# Side-chain swaps in a minibinder against a Paracandidimonas soli OB-fold protein

The target was an OB-fold protein from Paracandidimonas soli.

Target sequence: MSHLATPYPQPERNDFNAPMLDAWTRGELCLQQCKACHHKVYFPRLQCPECWSAELEWKTLSGRGKIVSFAIVHKHVHASFAEEAPSVFAEILLEEGWPMLARVIADPPGKVKTGMQVELVPAAQAGRFPLPTFQLRA

Starting binder: QKEKSFEEIVETFFSLFEKYSDRIFEVAKKNPSLLRWFKYLYDTLKEIARNPEKYKSDIYIFMEAWIILLLLINDASDDGFDEILEEFREEFYQ

Folding the sequences together gives this model.
């Protein structure tokens, strides 16, 4: 029923989030690192949260990491995802050392455990969730 | 069906943060990585509030990162965070 499916809010593409969003449409993961203090930045920003430097550079990463912690979610905050429950959301530590919060696609969700390896899913395969999404790696 | 302005979104986040910060902190301190994420996103909200013209279009990415964090904290909580999640739904997604 179309009137029961509420669209999930989508990020508006802009100058400082575009490299991450554009990379994901290509199946790639790009995140920022501060050139001055080397802080690894997850949330796209104009300035480093540690030292306030504007000298942030984009790094293309492997898209591989491991689950640090996770939750299995049976009722989403946003109704547009109701049909995707149950869902897995996780803290992910990328192999390059960036931390992330992300959805993890797993079937069944109950097989997910801390320490499992994950890999980036191309945006076209992530459903309606608007941020880089991962799946379990064999 | 009135959409919030950027300023109203930021004010609503701060209001919800102050209302629930002690509960979020209590759960997050039992899991050091969740505590780091809570502090990171709170500092990010302060940066957004100080630079509204620079971050205006990014607020939705911030909302989604917060939603994920709240979901992880809800799973870690014995008492649950369902009322916090429901209040976010009422404030932003009605």

All structures and binding outcomes here were computed, and none was measured.

## S57->T

Binder S57, in helix 3, touched target E12 and hydrogen-bonded to N14. With the swap made, the predicted interaction stayed level with the running best, the starting design. Threonine kept the E12 contact but lost the bond, which apparently mattered little. S57 stayed.

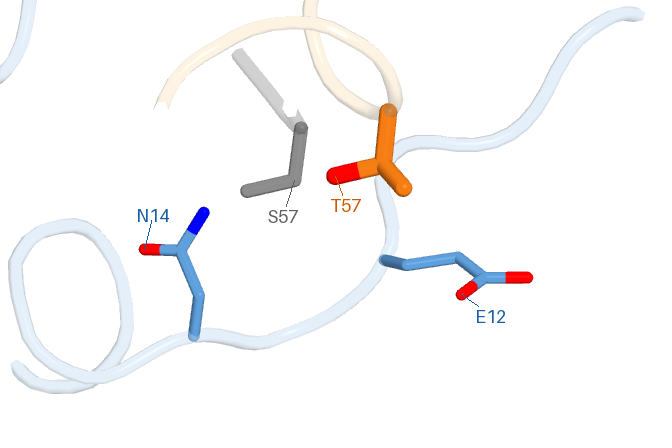
S57->T near target E12 and N14, with the old side chain gray, the new one orange and target residues blue. Throughout, dashed lines are the polar contacts of just the one model drawn; the text counts only contacts that most of the models share.

## I68->M

Binder I68, in helix 3, rested against target F89 and L101. Relative to the running best, methionine raised predicted affinity. It also reached target A102 and F129, probably because a longer, flexible chain fitted this hydrophobic patch better. The swap was carried forward.

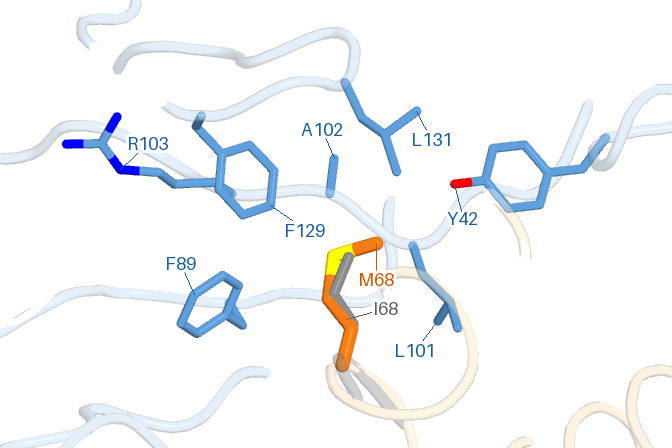
I68->M among target F89, L101, A102 and F129.

## W37->H

Binder W37, in helix 2, touched target Y42, E91 and P99 through L101, and hydrogen-bonded to E91. The swap reinforced the modelled interaction. Histidine kept those contacts and added a hydrogen bond to Y42, suggesting that a smaller, more polar ring suited this partly polar site. It joined the running best.

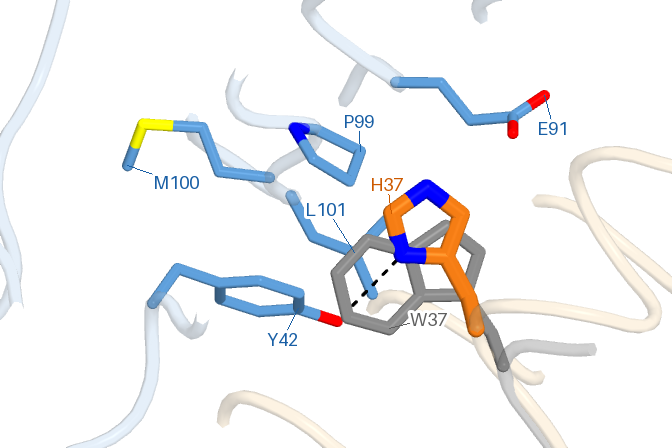
W37->H beside target Y42, E91 and M100.

## L34->F, Y40->F and L69->N

Binder L34 touched target E91, and binder L69 touched L101. Binder Y40, in helix 2, lay along target V41, Y42, F43, R45 and P49, hydrogen-bonding to the backbone of Y42 and F43. The mutant's predicted binding fell far below the running best. No reliable bound arrangement emerged, so contacts could not explain the loss. The swaps were dropped.

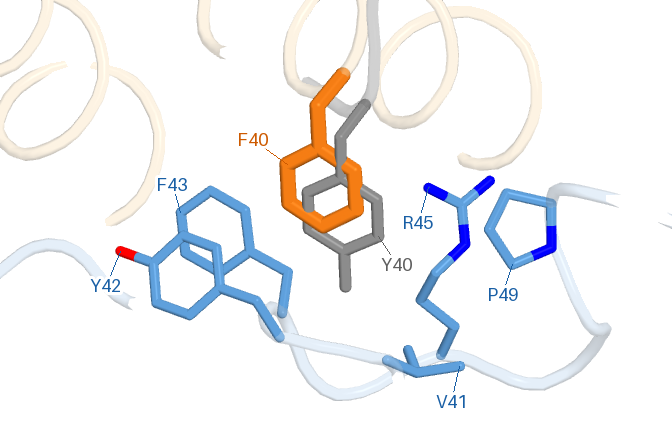
Y40->F with target V41, Y42, F43, R45 and P49.

## F62->I

Binder F62, in helix 3, met target F43. Once isoleucine replaced it, the predicted interaction was severely weakened. I62 still touched F43, but binder T44 and E47 lost contacts with target F43 and R45. The aromatic ring may have braced helix 2 against this loop. F62 stayed.

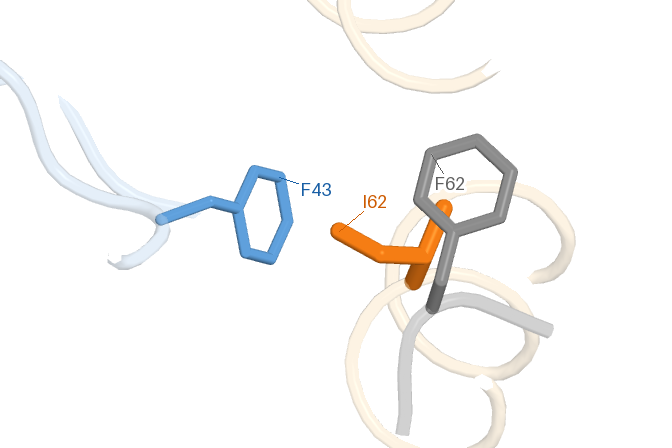
F62->I next to target F43.

## D58->L and A65->N

In helix 3, binder D58 hydrogen-bonded to target N17, while A65 grazed L101 and L131. Together the swaps lifted predicted affinity above the running best. L58 nestled against target F16, N17, F43 and P44, while N65 only brushed Y42, F43 and L101. Replacing a charge beside aromatic rings plausibly helped, though neither swap was tested alone. Both were kept.

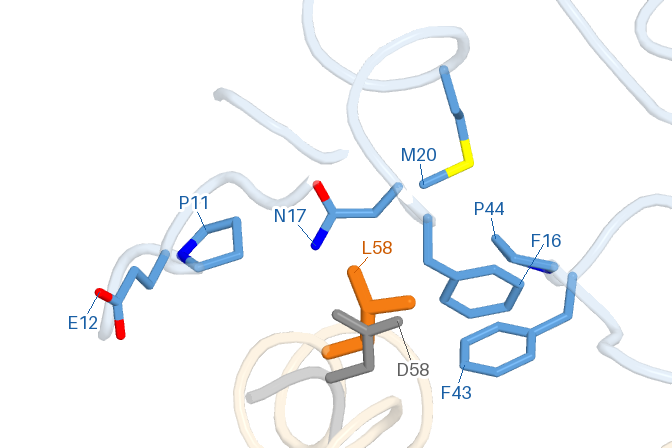
D58->L among target F16, N17, F43 and P44.

## N65->A and Y93->F

Binder N65 lightly touched target Y42, F43 and L101, and binder Y93, in helix 4, lay against V77 and H78. These swaps badly undermined the modelled interaction. F93 kept the same partners and A65 remained peripheral, but the salt bridge from binder D43 to target R45 vanished. The local contacts did not explain so large a loss. Neither swap was kept.

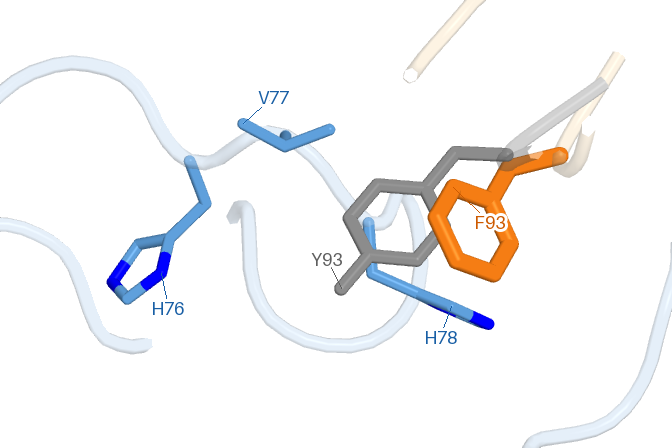
Y93->F beside target H76, V77 and H78.

## I61->F and F62->L

Binder I61, in helix 3, touched target P11, F43, P130 and L131, and neighbouring F62 touched F43. This mutant was predicted to bind far less well than the running best. F61 reached target N17, M20 and P44, but L62 had no lasting target contact, and binder Y40 lost its bond to the F43 backbone. Losing the ring at 62 may again have hurt, as may crowding at 61. Both were discarded.

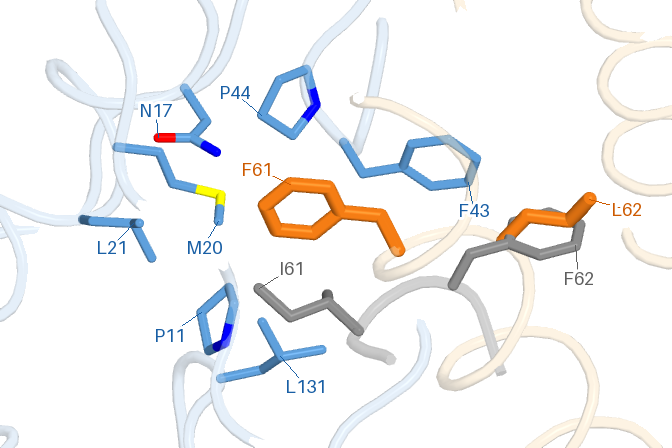
I61->F and F62->L around target P11, M20, F43 and L131.

## E64->L, L71->N and Y93->F

In helix 3, binder E64 touched target Y8 and L131, and L71 touched V73 and F89. Binder Y93 met V77 and H78. With all three swaps, the predicted interaction was strengthened. L64 added target F81, F129 and P130, N71 kept only V73, and F93 lay against Y8 and V77.

Leucine probably suited its nonpolar surroundings better than glutamate, though the credit could not be divided. Since F93 was tolerated here, N65->A became the likelier cause of the earlier loss. All three were carried forward.

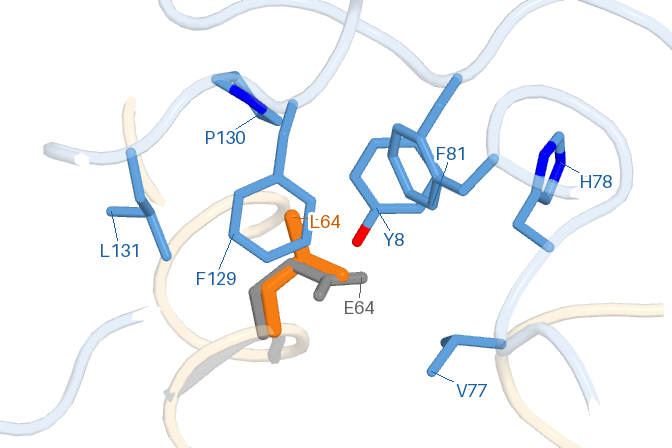
E64->L among target Y8, F81, F129, P130 and L131.

## I67->F

Binder I67, in helix 3, touched target V77. Phenylalanine left predicted affinity about level with the running best. It also reached target F89, but binder L69 lost L101, so gains and losses may have cancelled. I67 stayed.

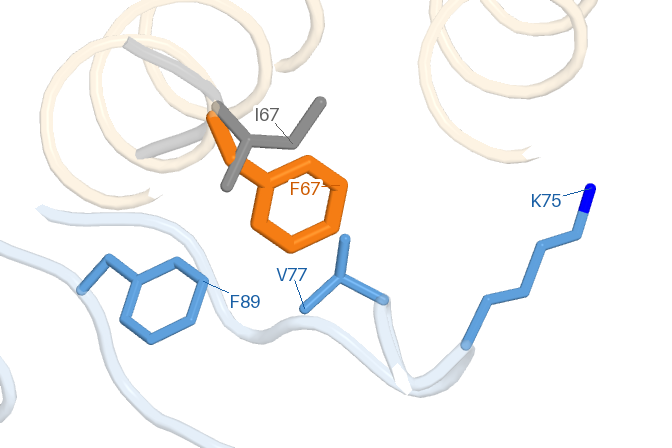
I67->F near target K75, V77 and F89.

## L58->A and F93->A

Binder L58 contacted target F16, N17 and P44, and binder F93 contacted Y8 and V77. The swaps weakened the modelled interaction. A58 only skimmed target F43, and A93 skimmed V77 and H78. Methyl groups were probably too short to cover these surfaces, though either swap could have dominated. Both were dropped.

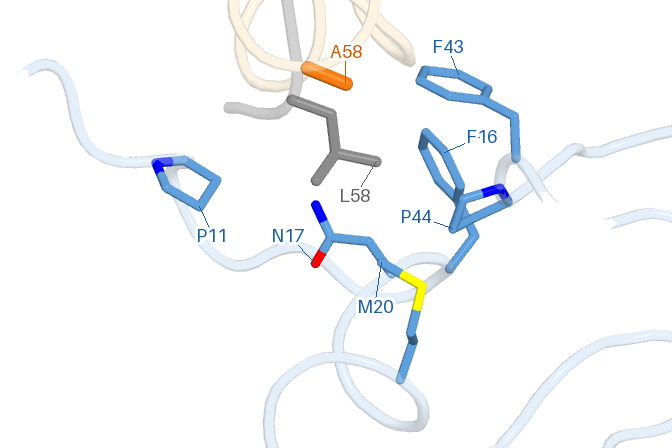
L58->A with target F16, N17, F43 and P44.

## S15->P

Binder S15, in helix 1, had no persistent target contact. The proline mutant's predicted binding roughly matched the running best. Proline often disrupts helices, but it too stayed clear of the target, which may explain the tolerance. S15 stayed.

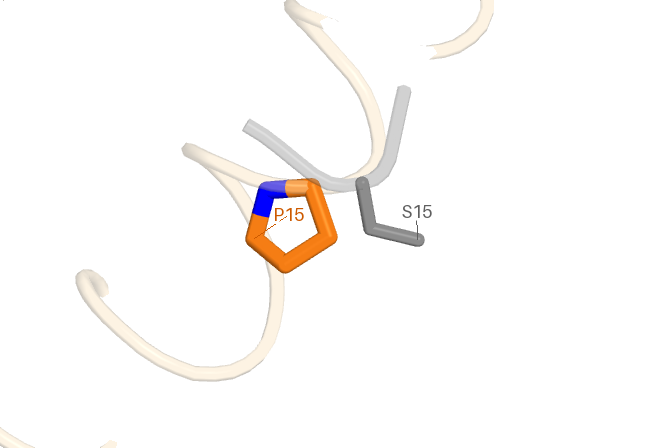
S15->P, with no target residue near enough to draw.

## L58->N, Y60->V and L64->P

In helix 3, binder L58 touched target F16, N17 and P44, Y60 touched Y8 and P9, and L64 touched Y8, F81, F129, P130 and L131. After these swaps, the predicted interaction was weaker. N58 hydrogen-bonded to N17 but lost P44, V60 added P11, and P64 lost F81 and L131. Reduced nonpolar coverage and a proline within the binding helix were both plausible causes. None was kept.

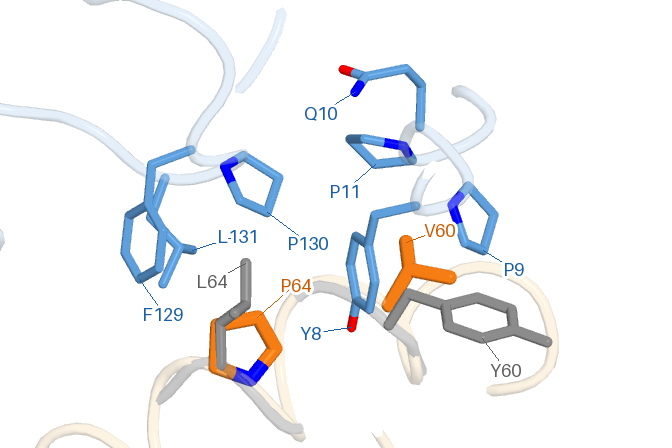
L64->P and Y60->V near target Y8, P9, P11 and F129.

## Y40->D and I67->F

Binder Y40 lined target V41 through F43, R45 and P49, while binder I67 touched V77. The pair lowered predicted affinity from the running best. F67 added target H76 and F89, but D40 made no stable contact, and binder H37 lost its bonds to Y42 and E91. Because I67->F alone had been neutral, losing the tyrosine was the likely cause. Both were discarded.

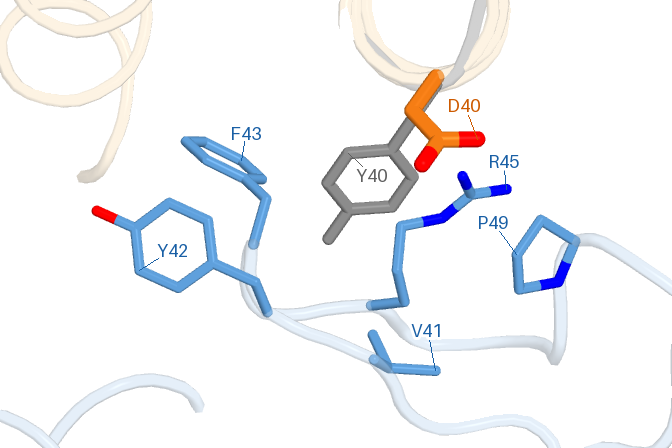
Y40->D beside target V41, Y42, F43 and R45.

## Y40->R, F62->A and L69->V

Binder Y40 bonded to the backbone of target Y42 and F43, binder F62 touched F43, and binder L69 touched L101. These swaps sharply undermined the modelled interaction. A62 and V69 kept their partners, but R40 traded the tyrosine's contacts for a hydrogen bond to target H39. Removing both rings around F43 probably contributed, though neither was isolated here. All were dropped.

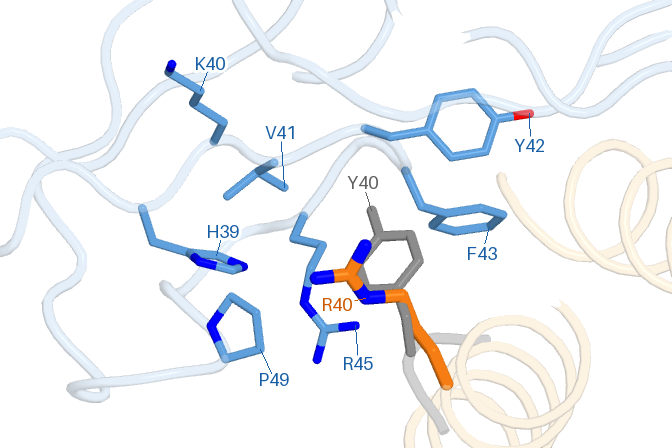
Y40->R near target H39, Y42, F43 and R45.

## L58->Q and R89->E

Binder L58 touched target F16, N17 and P44. Binder R89, in helix 4, sat against the like-charged target K75 and bonded to the H76 backbone. The mutant underperformed the running best in predicted binding. Q58 kept leucine's partners and hydrogen-bonded to N17 and the P44 backbone, while E89 bonded to the V77 and H78 backbone without pairing with K75. Burying a polar amide may have cost more than its bonds returned, but the swaps were not separated. Neither was kept.

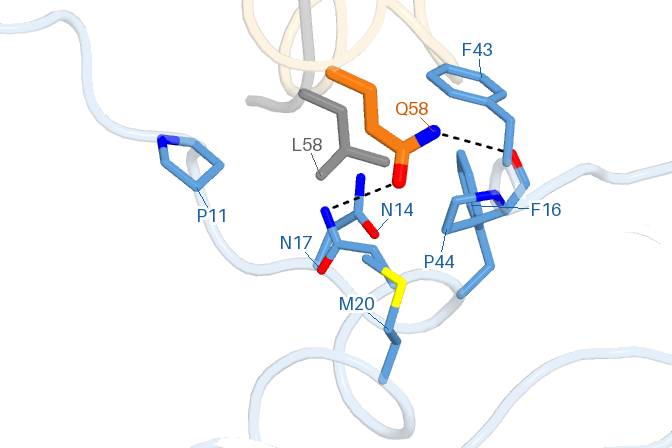
L58->Q among target F16, N17, F43 and P44.

## The final design

The best design carried W37->H, D58->L, E64->L, A65->N, I68->M, L71->N and Y93->F. It was predicted to bind far better than the start, with a confidently modelled interface.

Final binder: QKEKSFEEIVETFFSLFEKYSDRIFEVAKKNPSLLRHFKYLYDTLKEIARNPEKYKSLIYIFMLNWIMLLNLINDASDDGFDEILEEFREEFFQ

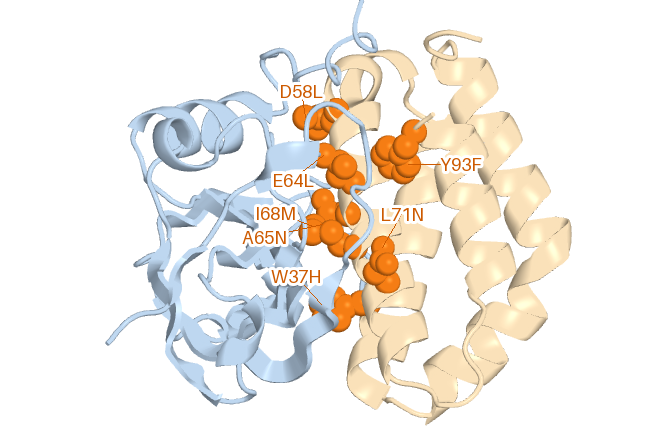
The final complex, with the target pale blue, the binder pale orange and changed side chains as orange spheres.

## What the target wants

The predictions favored nonpolar coverage along binder helix 3: methionine at 68 against target F89, L101 and F129, leucine at 58 by F16 and P44, and leucine at 64 between Y8 and L131. They also favored keeping asparagine at 65. Only the methionine's benefit was isolated among these.

Around target Y42 and F43, the predictions favored histidine at binder 37, tyrosine at 40 and phenylalanine at 62, with I61 alongside. Binder D43 and E47 formed salt bridges with target R45, although neither was varied.

Binder positions 15, 57 and 67 tolerated the swaps tried alone, without predicted gain. The predictions argued against replacing Y40 or F62 and, less directly, against small or polar residues at 58 and proline at 64.